Side-chain swaps in a minibinder against a PTS EIIB domain

The target is a PTS EIIB type-2 domain-containing protein from Chloroflexota: MKKLRIMTVCGFGLGSSMILKITLDGILKENNIQAETFCADSTTAVGESFDVVFTSRDMSQLFKNVNKPVVVIDNFLSKDEIRSKGLEVVQKAAAES

The starting design is a minibinder of 93 residues: DKYYKIKFKMDGDKIILTGYDVDDNGETFGMRSAISVFALMIFLLFLGEQVEPVDKESEELFKELLKAAREGKKDRVREIINERNTMYVKEKN

The two are predicted to dock like this:
Amino acid sequence: MKKLRIMTVCGFGLGSSMILKITLDGILKENNIQAETFCADSTTAVGESFDVVFTSRDMSQLFKNVNKPVVVIDNFLSKDEIRSKGLEVVQKAAAES
Amino acid sequence: DKYYKIKFKMDGDKIILTGYDVDDNGETFGMRSAISVFALMIFLLFLGEQVEPVDKESEELFKELLKAAREGKKDRVREIINERNTMYVKEKN
Repeated sequence: MKKLRIMTVCGFGLGSSMILKITLDGILKENNIQAETFCADSTTAVGESFDVVFTSRDMSQLFKNVNKPVVVIDNFLSKDEIRSKGLEVVQKAAAES
Repeated sequence: DKYYKIKFKMDGDKIILTGYDVDDNGETFGMRSAISVFALMIFLLFLGEQVEPVDKESEELFKELLKAAREGKKDRVREIINERNTMYVKEKN
């Protein structure tokens, strides 16, 4: 069974995508979801192998032609937003593996 | 338990930020970026909302870097990073 790969991408610079990754790691732990989270920048993101991407609204256009779930987060400081928008998406992707 | 290693290196006027996942199996490369002093301030402010330093050295580095970055003191940031360039943090409970 292949481990789920979850990519984070932010337009504000890679520092903010790391913040998003750390928050997502916490949510995955709370829900016992096995996944590999990693950061990418906008120049390499489309070339990466991933199952789900969490991104900012301004970067979401990079993924308009990608046939994978794209979770758009407006407030990276809001764990509640990340959970409410992303948890079901991640759980569905994990179940379909 | 899982924690994070954050390493800083000066490259000209930019700061190379490198993040790693660390657990019982060792370090796994997470990300690298070249950032400005302004981006460093934003990064540290957001980081402080999600994590806490695991030791005294990490706490001191976090505080001193954040202070210098908030004040826009590029030379002070360079001075700090040249002496101490690595912090370890873990998710807040």

The site centers on a target helix that presents hydrophobic M18, I19 and I22, polar T23, and charged K21, D25 and K29. A loop of G13, L14 and G15 leads into it, with C39 on a nearby strand and L77 on another loop. The binder faces this surface with its strands and first helix. Structures and effects on binding alike are computed rather than measured, with each verdict resting on a predicted interface.

Each mutant is made from, and compared with, the best design so far, called the reference. Swaps always name binder residues.

What happens with D21E/M31F, which lengthens an acid on strand 2 and puts a ring on strand 3?

Result: The mutant comes out behind in the prediction. In the reference, binder D21 forms a salt bridge with target K21 while lying near the like charge of target D25, and binder M31 rests against target M18 and C39. The mutant cannot be placed on the target with confidence. Either larger side chain might disturb the fit.

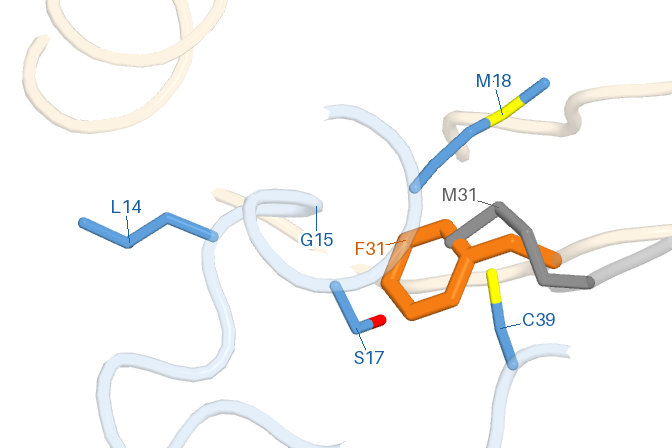
M31F is shown with the old side chain gray, the new one orange, and target L14, G15, S17, M18 and C39 blue. Throughout, dashed lines are the polar contacts of just the one model drawn; the text counts only contacts that most of the models share.

How does M31V/L47F fare, with a shorter side chain on strand 3 and a bulkier one on the helix?

Result: In the prediction, it comes out behind. Binder L47 normally meets target I19, and M31 reaches target M18 and C39. Both replacements are hydrophobic, which suggests that shape matters at one or both positions, but the mutant's placement is too uncertain to say more.

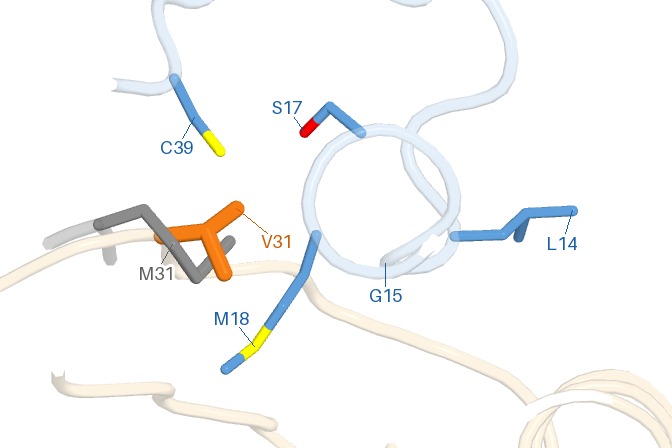
M31V appears with target L14, G15, S17, M18 and C39.

What about Y4F, which removes a hydroxyl from strand 1?

Result: This swap comes out far behind in the prediction. Binder Y4 lies against target I22 and hydrogen-bonds to target D25. Phenylalanine keeps the ring but cannot make that bond, and no reliable arrangement of the complex emerges. Since nothing else changes, the hydroxyl appears to help anchor the binder.

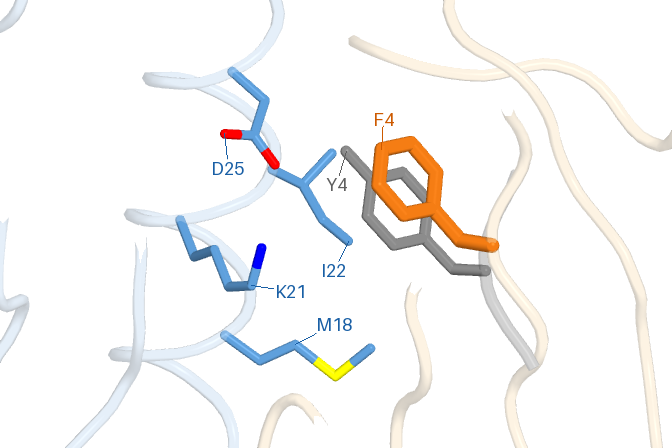
Y4F is drawn with target M18, K21, I22 and D25.

Suppose that position takes isoleucine and strand 3 gains an amide: where does Y4I/S33N land?

Result: The prediction puts it far behind, with no dependable pose. Isoleucine lacks both the ring that meets target I22 and the hydroxyl that bonds to target D25, while the original binder S33 only grazes target L14. Given Y4F, losing tyrosine is a plausible cause, though S33N may contribute.

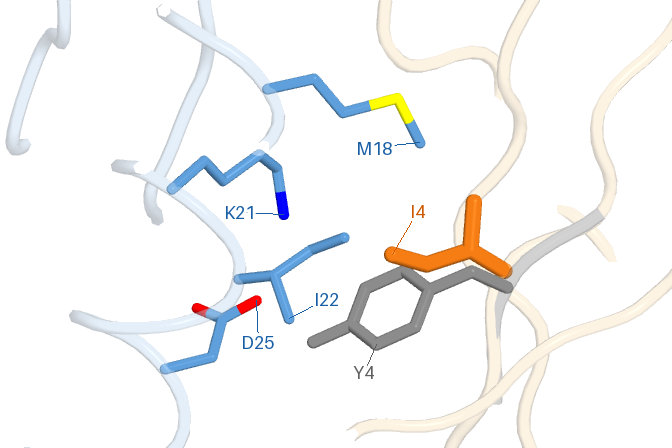
Y4I is laid onto the earlier design's pose, with target M18, K21, I22 and D25.

What does F46V do, trading a ring on the binder's helix for a small branched side chain?

Result: The two designs come out about level in the prediction, and the reference stays. Valine touches target I19 and L77, just as phenylalanine does, so the large ring seems dispensable here.

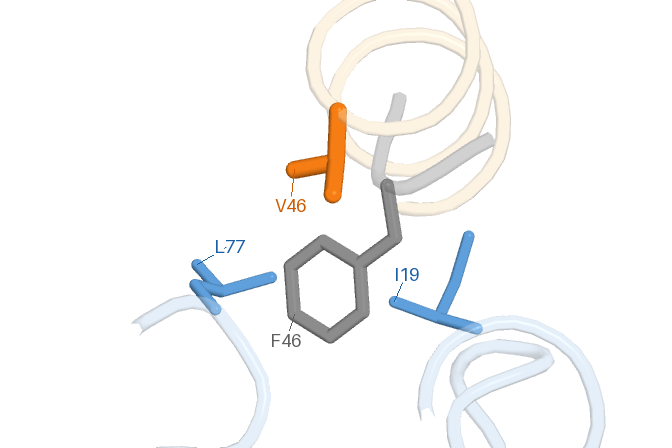
F46V is shown with target I19 and L77.

One residue along, how does L47Y compare?

Result: It comes out far behind in the prediction. Leucine makes a hydrophobic contact with target I19, whereas tyrosine brings a larger, rigid side chain with a polar tip. Crowding or burial of that tip could be the cost, though there is no trustworthy pose in which to check.

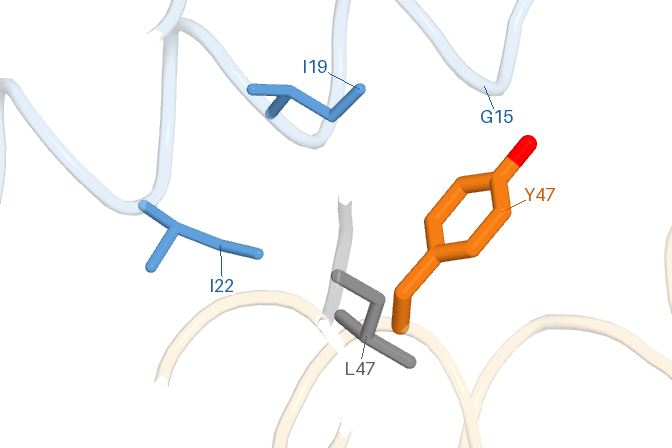
L47Y appears with target G15, I19 and I22.

What follows from D21K/M31R, which puts positive charges on strands 2 and 3?

Result: Far behind is where the prediction leaves this pair, and its docking is uncertain. Lysine replaces the acidic partner of target K21 with a like charge, and arginine brings charge where methionine met target M18 and C39. Either could be unfavorable.

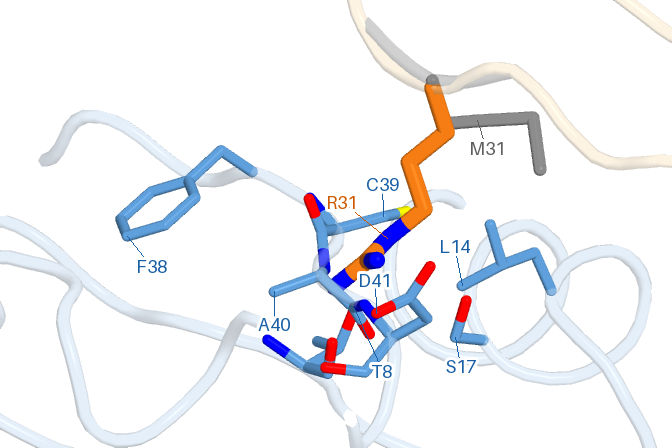
M31R is laid onto the earlier design's pose, with target residues including L14, S17, C39 and D41.

How about G30I/S33E, which enlarges two small residues on strand 3?

Result: This mutant comes out far ahead in the prediction and becomes the reference. Binder G30 hardly reaches target C39, but I30 packs against target M18, K21 and C39. Where binder S33 only brushes target L14, E33 rests on target G13 and hydrogen-bonds to the backbone of L14 and G15.

Isoleucine plausibly fills unused space, and a carboxylate suits a loop's exposed backbone NH groups, but this comparison cannot divide the credit. Elsewhere, binder M31 loses target C39, while binder E91 comes up against the like-charged target D25 and hydrogen-bonds to the backbone of target G26.

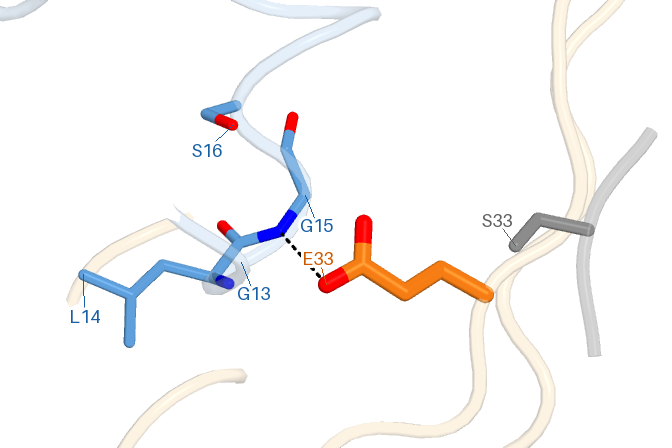
S33E is drawn with target G13, L14, G15 and S16.

With I30 and E33 in place, what does Y20M/M31T do on strands 2 and 3?

Result: The pair comes out behind in the prediction. Binder position 20 only skims target M18 with either side chain. Binder M31 meets target S17 and M18 in this reference, and the shorter threonine keeps only S17. Binder E33 also gains contact with target G15 but loses its bond to the L14 backbone. These losses may explain the setback, though neither swap is tested alone.

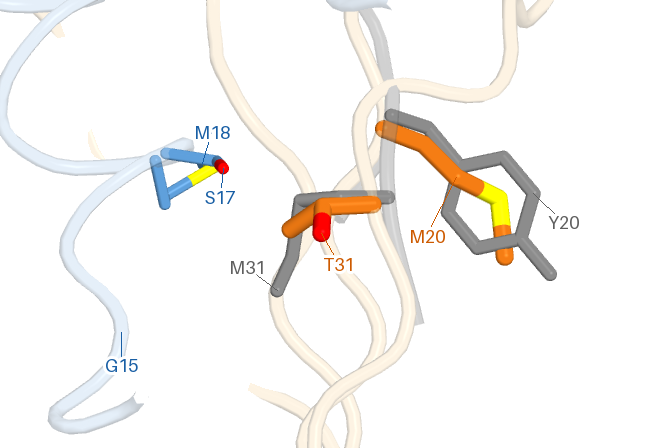
Y20M/M31T is shown with target G15, S17 and M18.

What if the binder's helix takes a valine and an arginine, in F46V/L47R?

Result: The prediction places it far behind, without a settled pose. Here binder F46 contacts target L77, and binder L47 contacts target I19. F46V alone makes little difference in the starting design, so suspicion falls on arginine, which puts a charge at a hydrophobic contact.

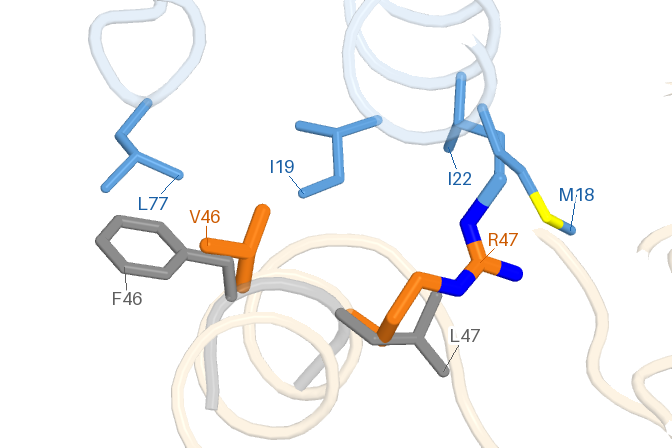
F46V/L47R appears with target M18, I19, I22 and L77.

Where does Y4L/L17R, on strands 1 and 2, stand?

Result: It comes out far behind in the prediction, and its contacts cannot be read reliably. Binder Y4 now lies against target M18 and I22 and still bonds to target D25, a bond leucine cannot make. Binder L17 scarcely meets target G15. The outcome fits the other tyrosine replacements, but arginine could also be responsible.

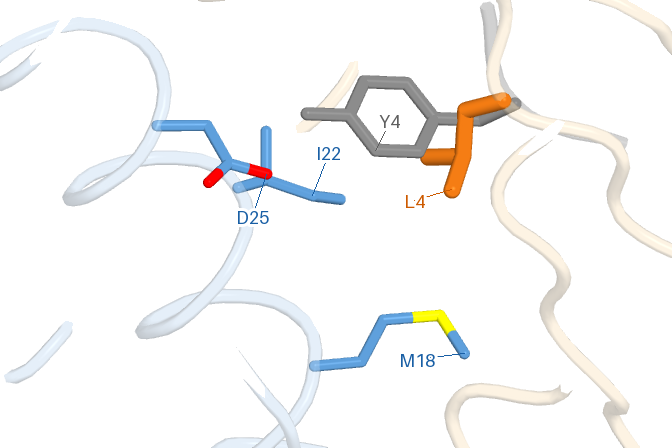
Y4L is drawn with target M18, I22 and D25.

What comes of F46A/Q50N, which shortens two side chains on the binder's helix?

Result: The mutant comes out ahead in the prediction, and both swaps carry forward. Binder position 46 exchanges its contact with target L77 for one with I19, while N50 keeps the contact Q50 makes with target I22. Smaller side chains may let the two helices settle together more comfortably, although the gain belongs to the pair.

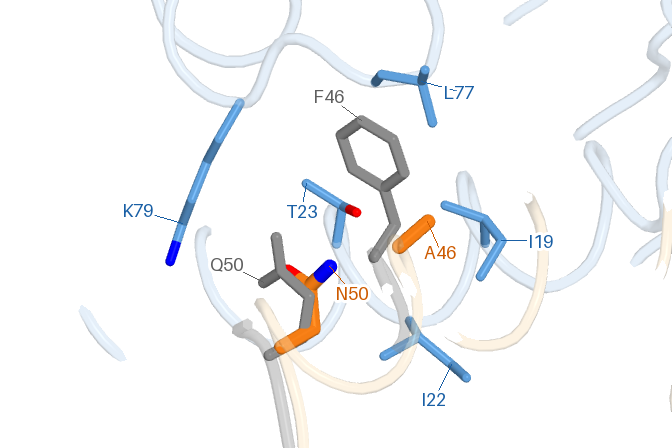
F46A/Q50N is shown with target I19, I22, T23, L77 and K79.

How does K5F/E33A fare, removing a charge from each of strands 1 and 3?

Result: In the prediction, it falls behind. Binder position 5 has only marginal contact with target M18, before and after. Binder A33 just grazes target G15, giving up glutamate's packing on G13 and its bonds to the L14 and G15 backbone. That loss is the likelier cause. It seems to outweigh a new salt bridge from binder D1 to target K29, and new packing of binder D21 and M31 on target K21 and G15, respectively.

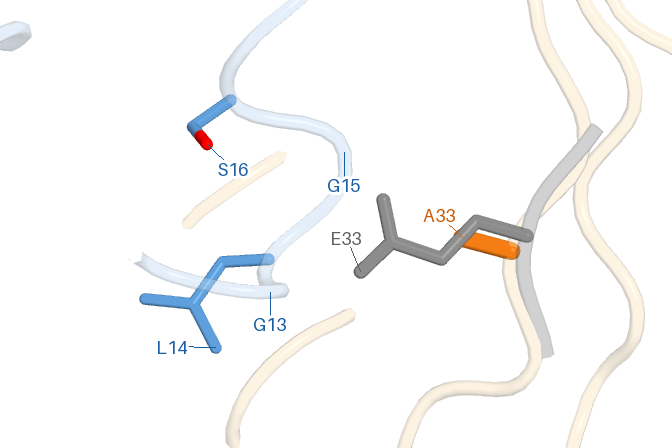
E33A appears with target G13, L14, G15 and S16.

What about L17S, which puts a small polar residue on strand 2?

Result: This single swap comes out far behind in the prediction. Leucine only brushes target G15, serine makes no consistent target contact, and binder F43 loses its own contact with G15. Those small changes hardly explain so large an effect. Leucine may support the binder's fold or help position F43, which would also fit the outcome of Y4L/L17R.

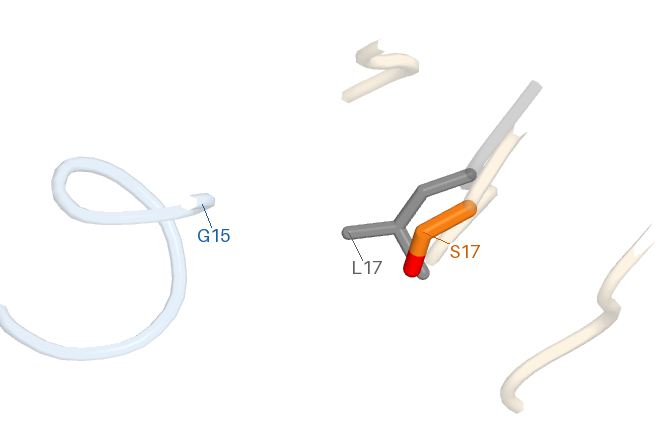
L17S is drawn with target G15.

What happens when E91L replaces an acid on strand 5 with a hydrophobic side chain?

Result: It comes out ahead in the prediction and becomes the reference. Binder E91 forms a salt bridge with target K29 but also presses against the acidic target D25. Leucine gives up the bridge and lies across target D25, G26 and K29, while binder N50 gains contact with target T23. Broader packing and the removal of an acid beside D25 probably repay the lost bridge.

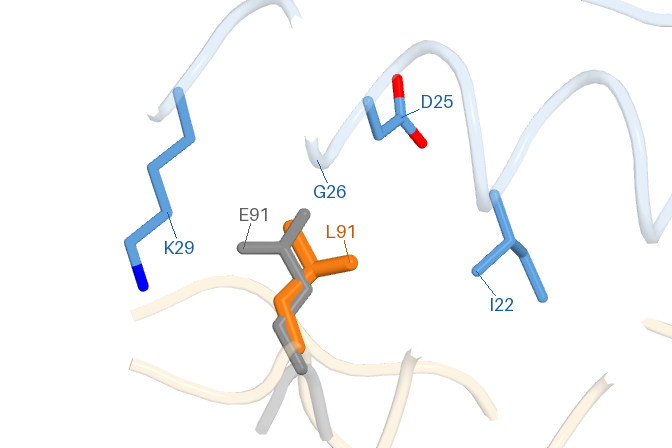
E91L is shown with target I22, D25, G26 and K29.

How does F43Y/N93L compare, adding a hydroxyl on the helix and a leucine at the binder's tail?

Result: The prediction has it far behind, with no convincing placement. Binder F43 sits against target G15, M18 and I19, whereas binder N93 barely reaches target K29. A hydroxyl in that largely nonpolar patch is the more likely problem, but N93L cannot be excluded.

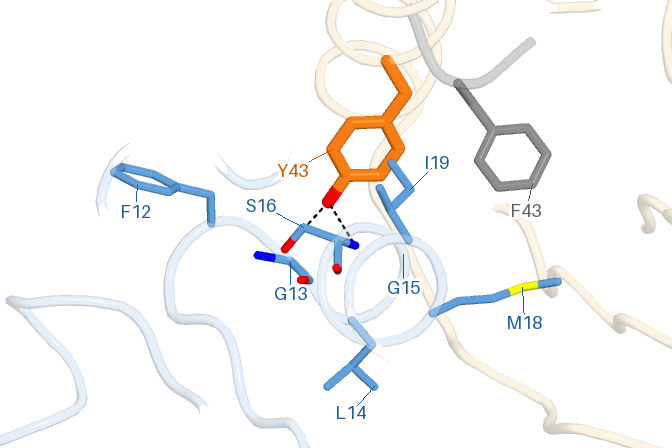
F43Y appears with target residues including G15, S16, M18 and I19.

The best design overall carries G30I/S33E/F46A/Q50N/E91L and comes out far ahead of the start, with a confidently predicted interface: DKYYKIKFKMDGDKIILTGYDVDDNGETFIMREAISVFALMIFLLALGENVEPVDKESEELFKELLKAAREGKKDRVREIINERNTMYVKLKN

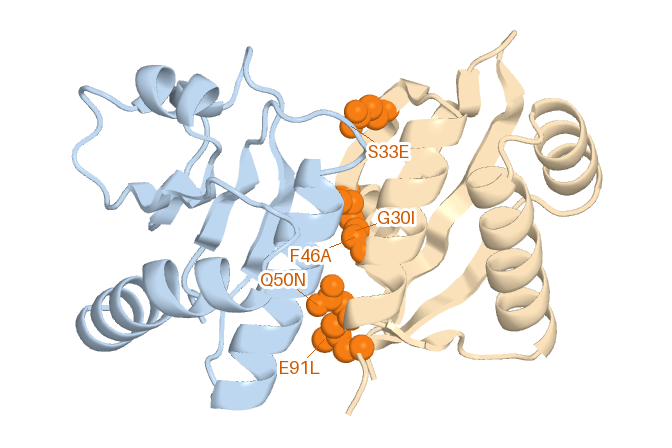
The whole final complex shows the target in pale blue and the binder in pale orange, with side chains that differ from the start as orange spheres.

So what does this target want from a binder? The predictions favor hydrophobic cover for target M18 and I19, supplied by binder I6, I30, M31, F43, A46 and L47. Position 46 can be small, and every mutant that replaces M31, F43 or L47 falls behind, although only L47 is tested alone. At the edges, binder I35 and A39 meet target L14, and binder I42 meets target L77.

Around that center, the predictions favor well-placed polar groups: binder tyrosine 4 bonding to target D25, glutamate 33 bonding to the backbone of target L14 and G15, and asparagine 50 bonding to target T23. Binder K2 and D21 retain salt bridges to target D25 and K21, respectively. At binder position 91, leucine is favored over glutamate despite the charged surroundings.

The predictions argue against removing the hydroxyl of binder Y4, making L17 small and polar, or putting a bulky polar side chain at position 47. With less certainty, because the swaps come in pairs, they also disfavor a hydroxyl on F43, loss of the acid at 33, and positive charge at binder positions 21, 31 and 47.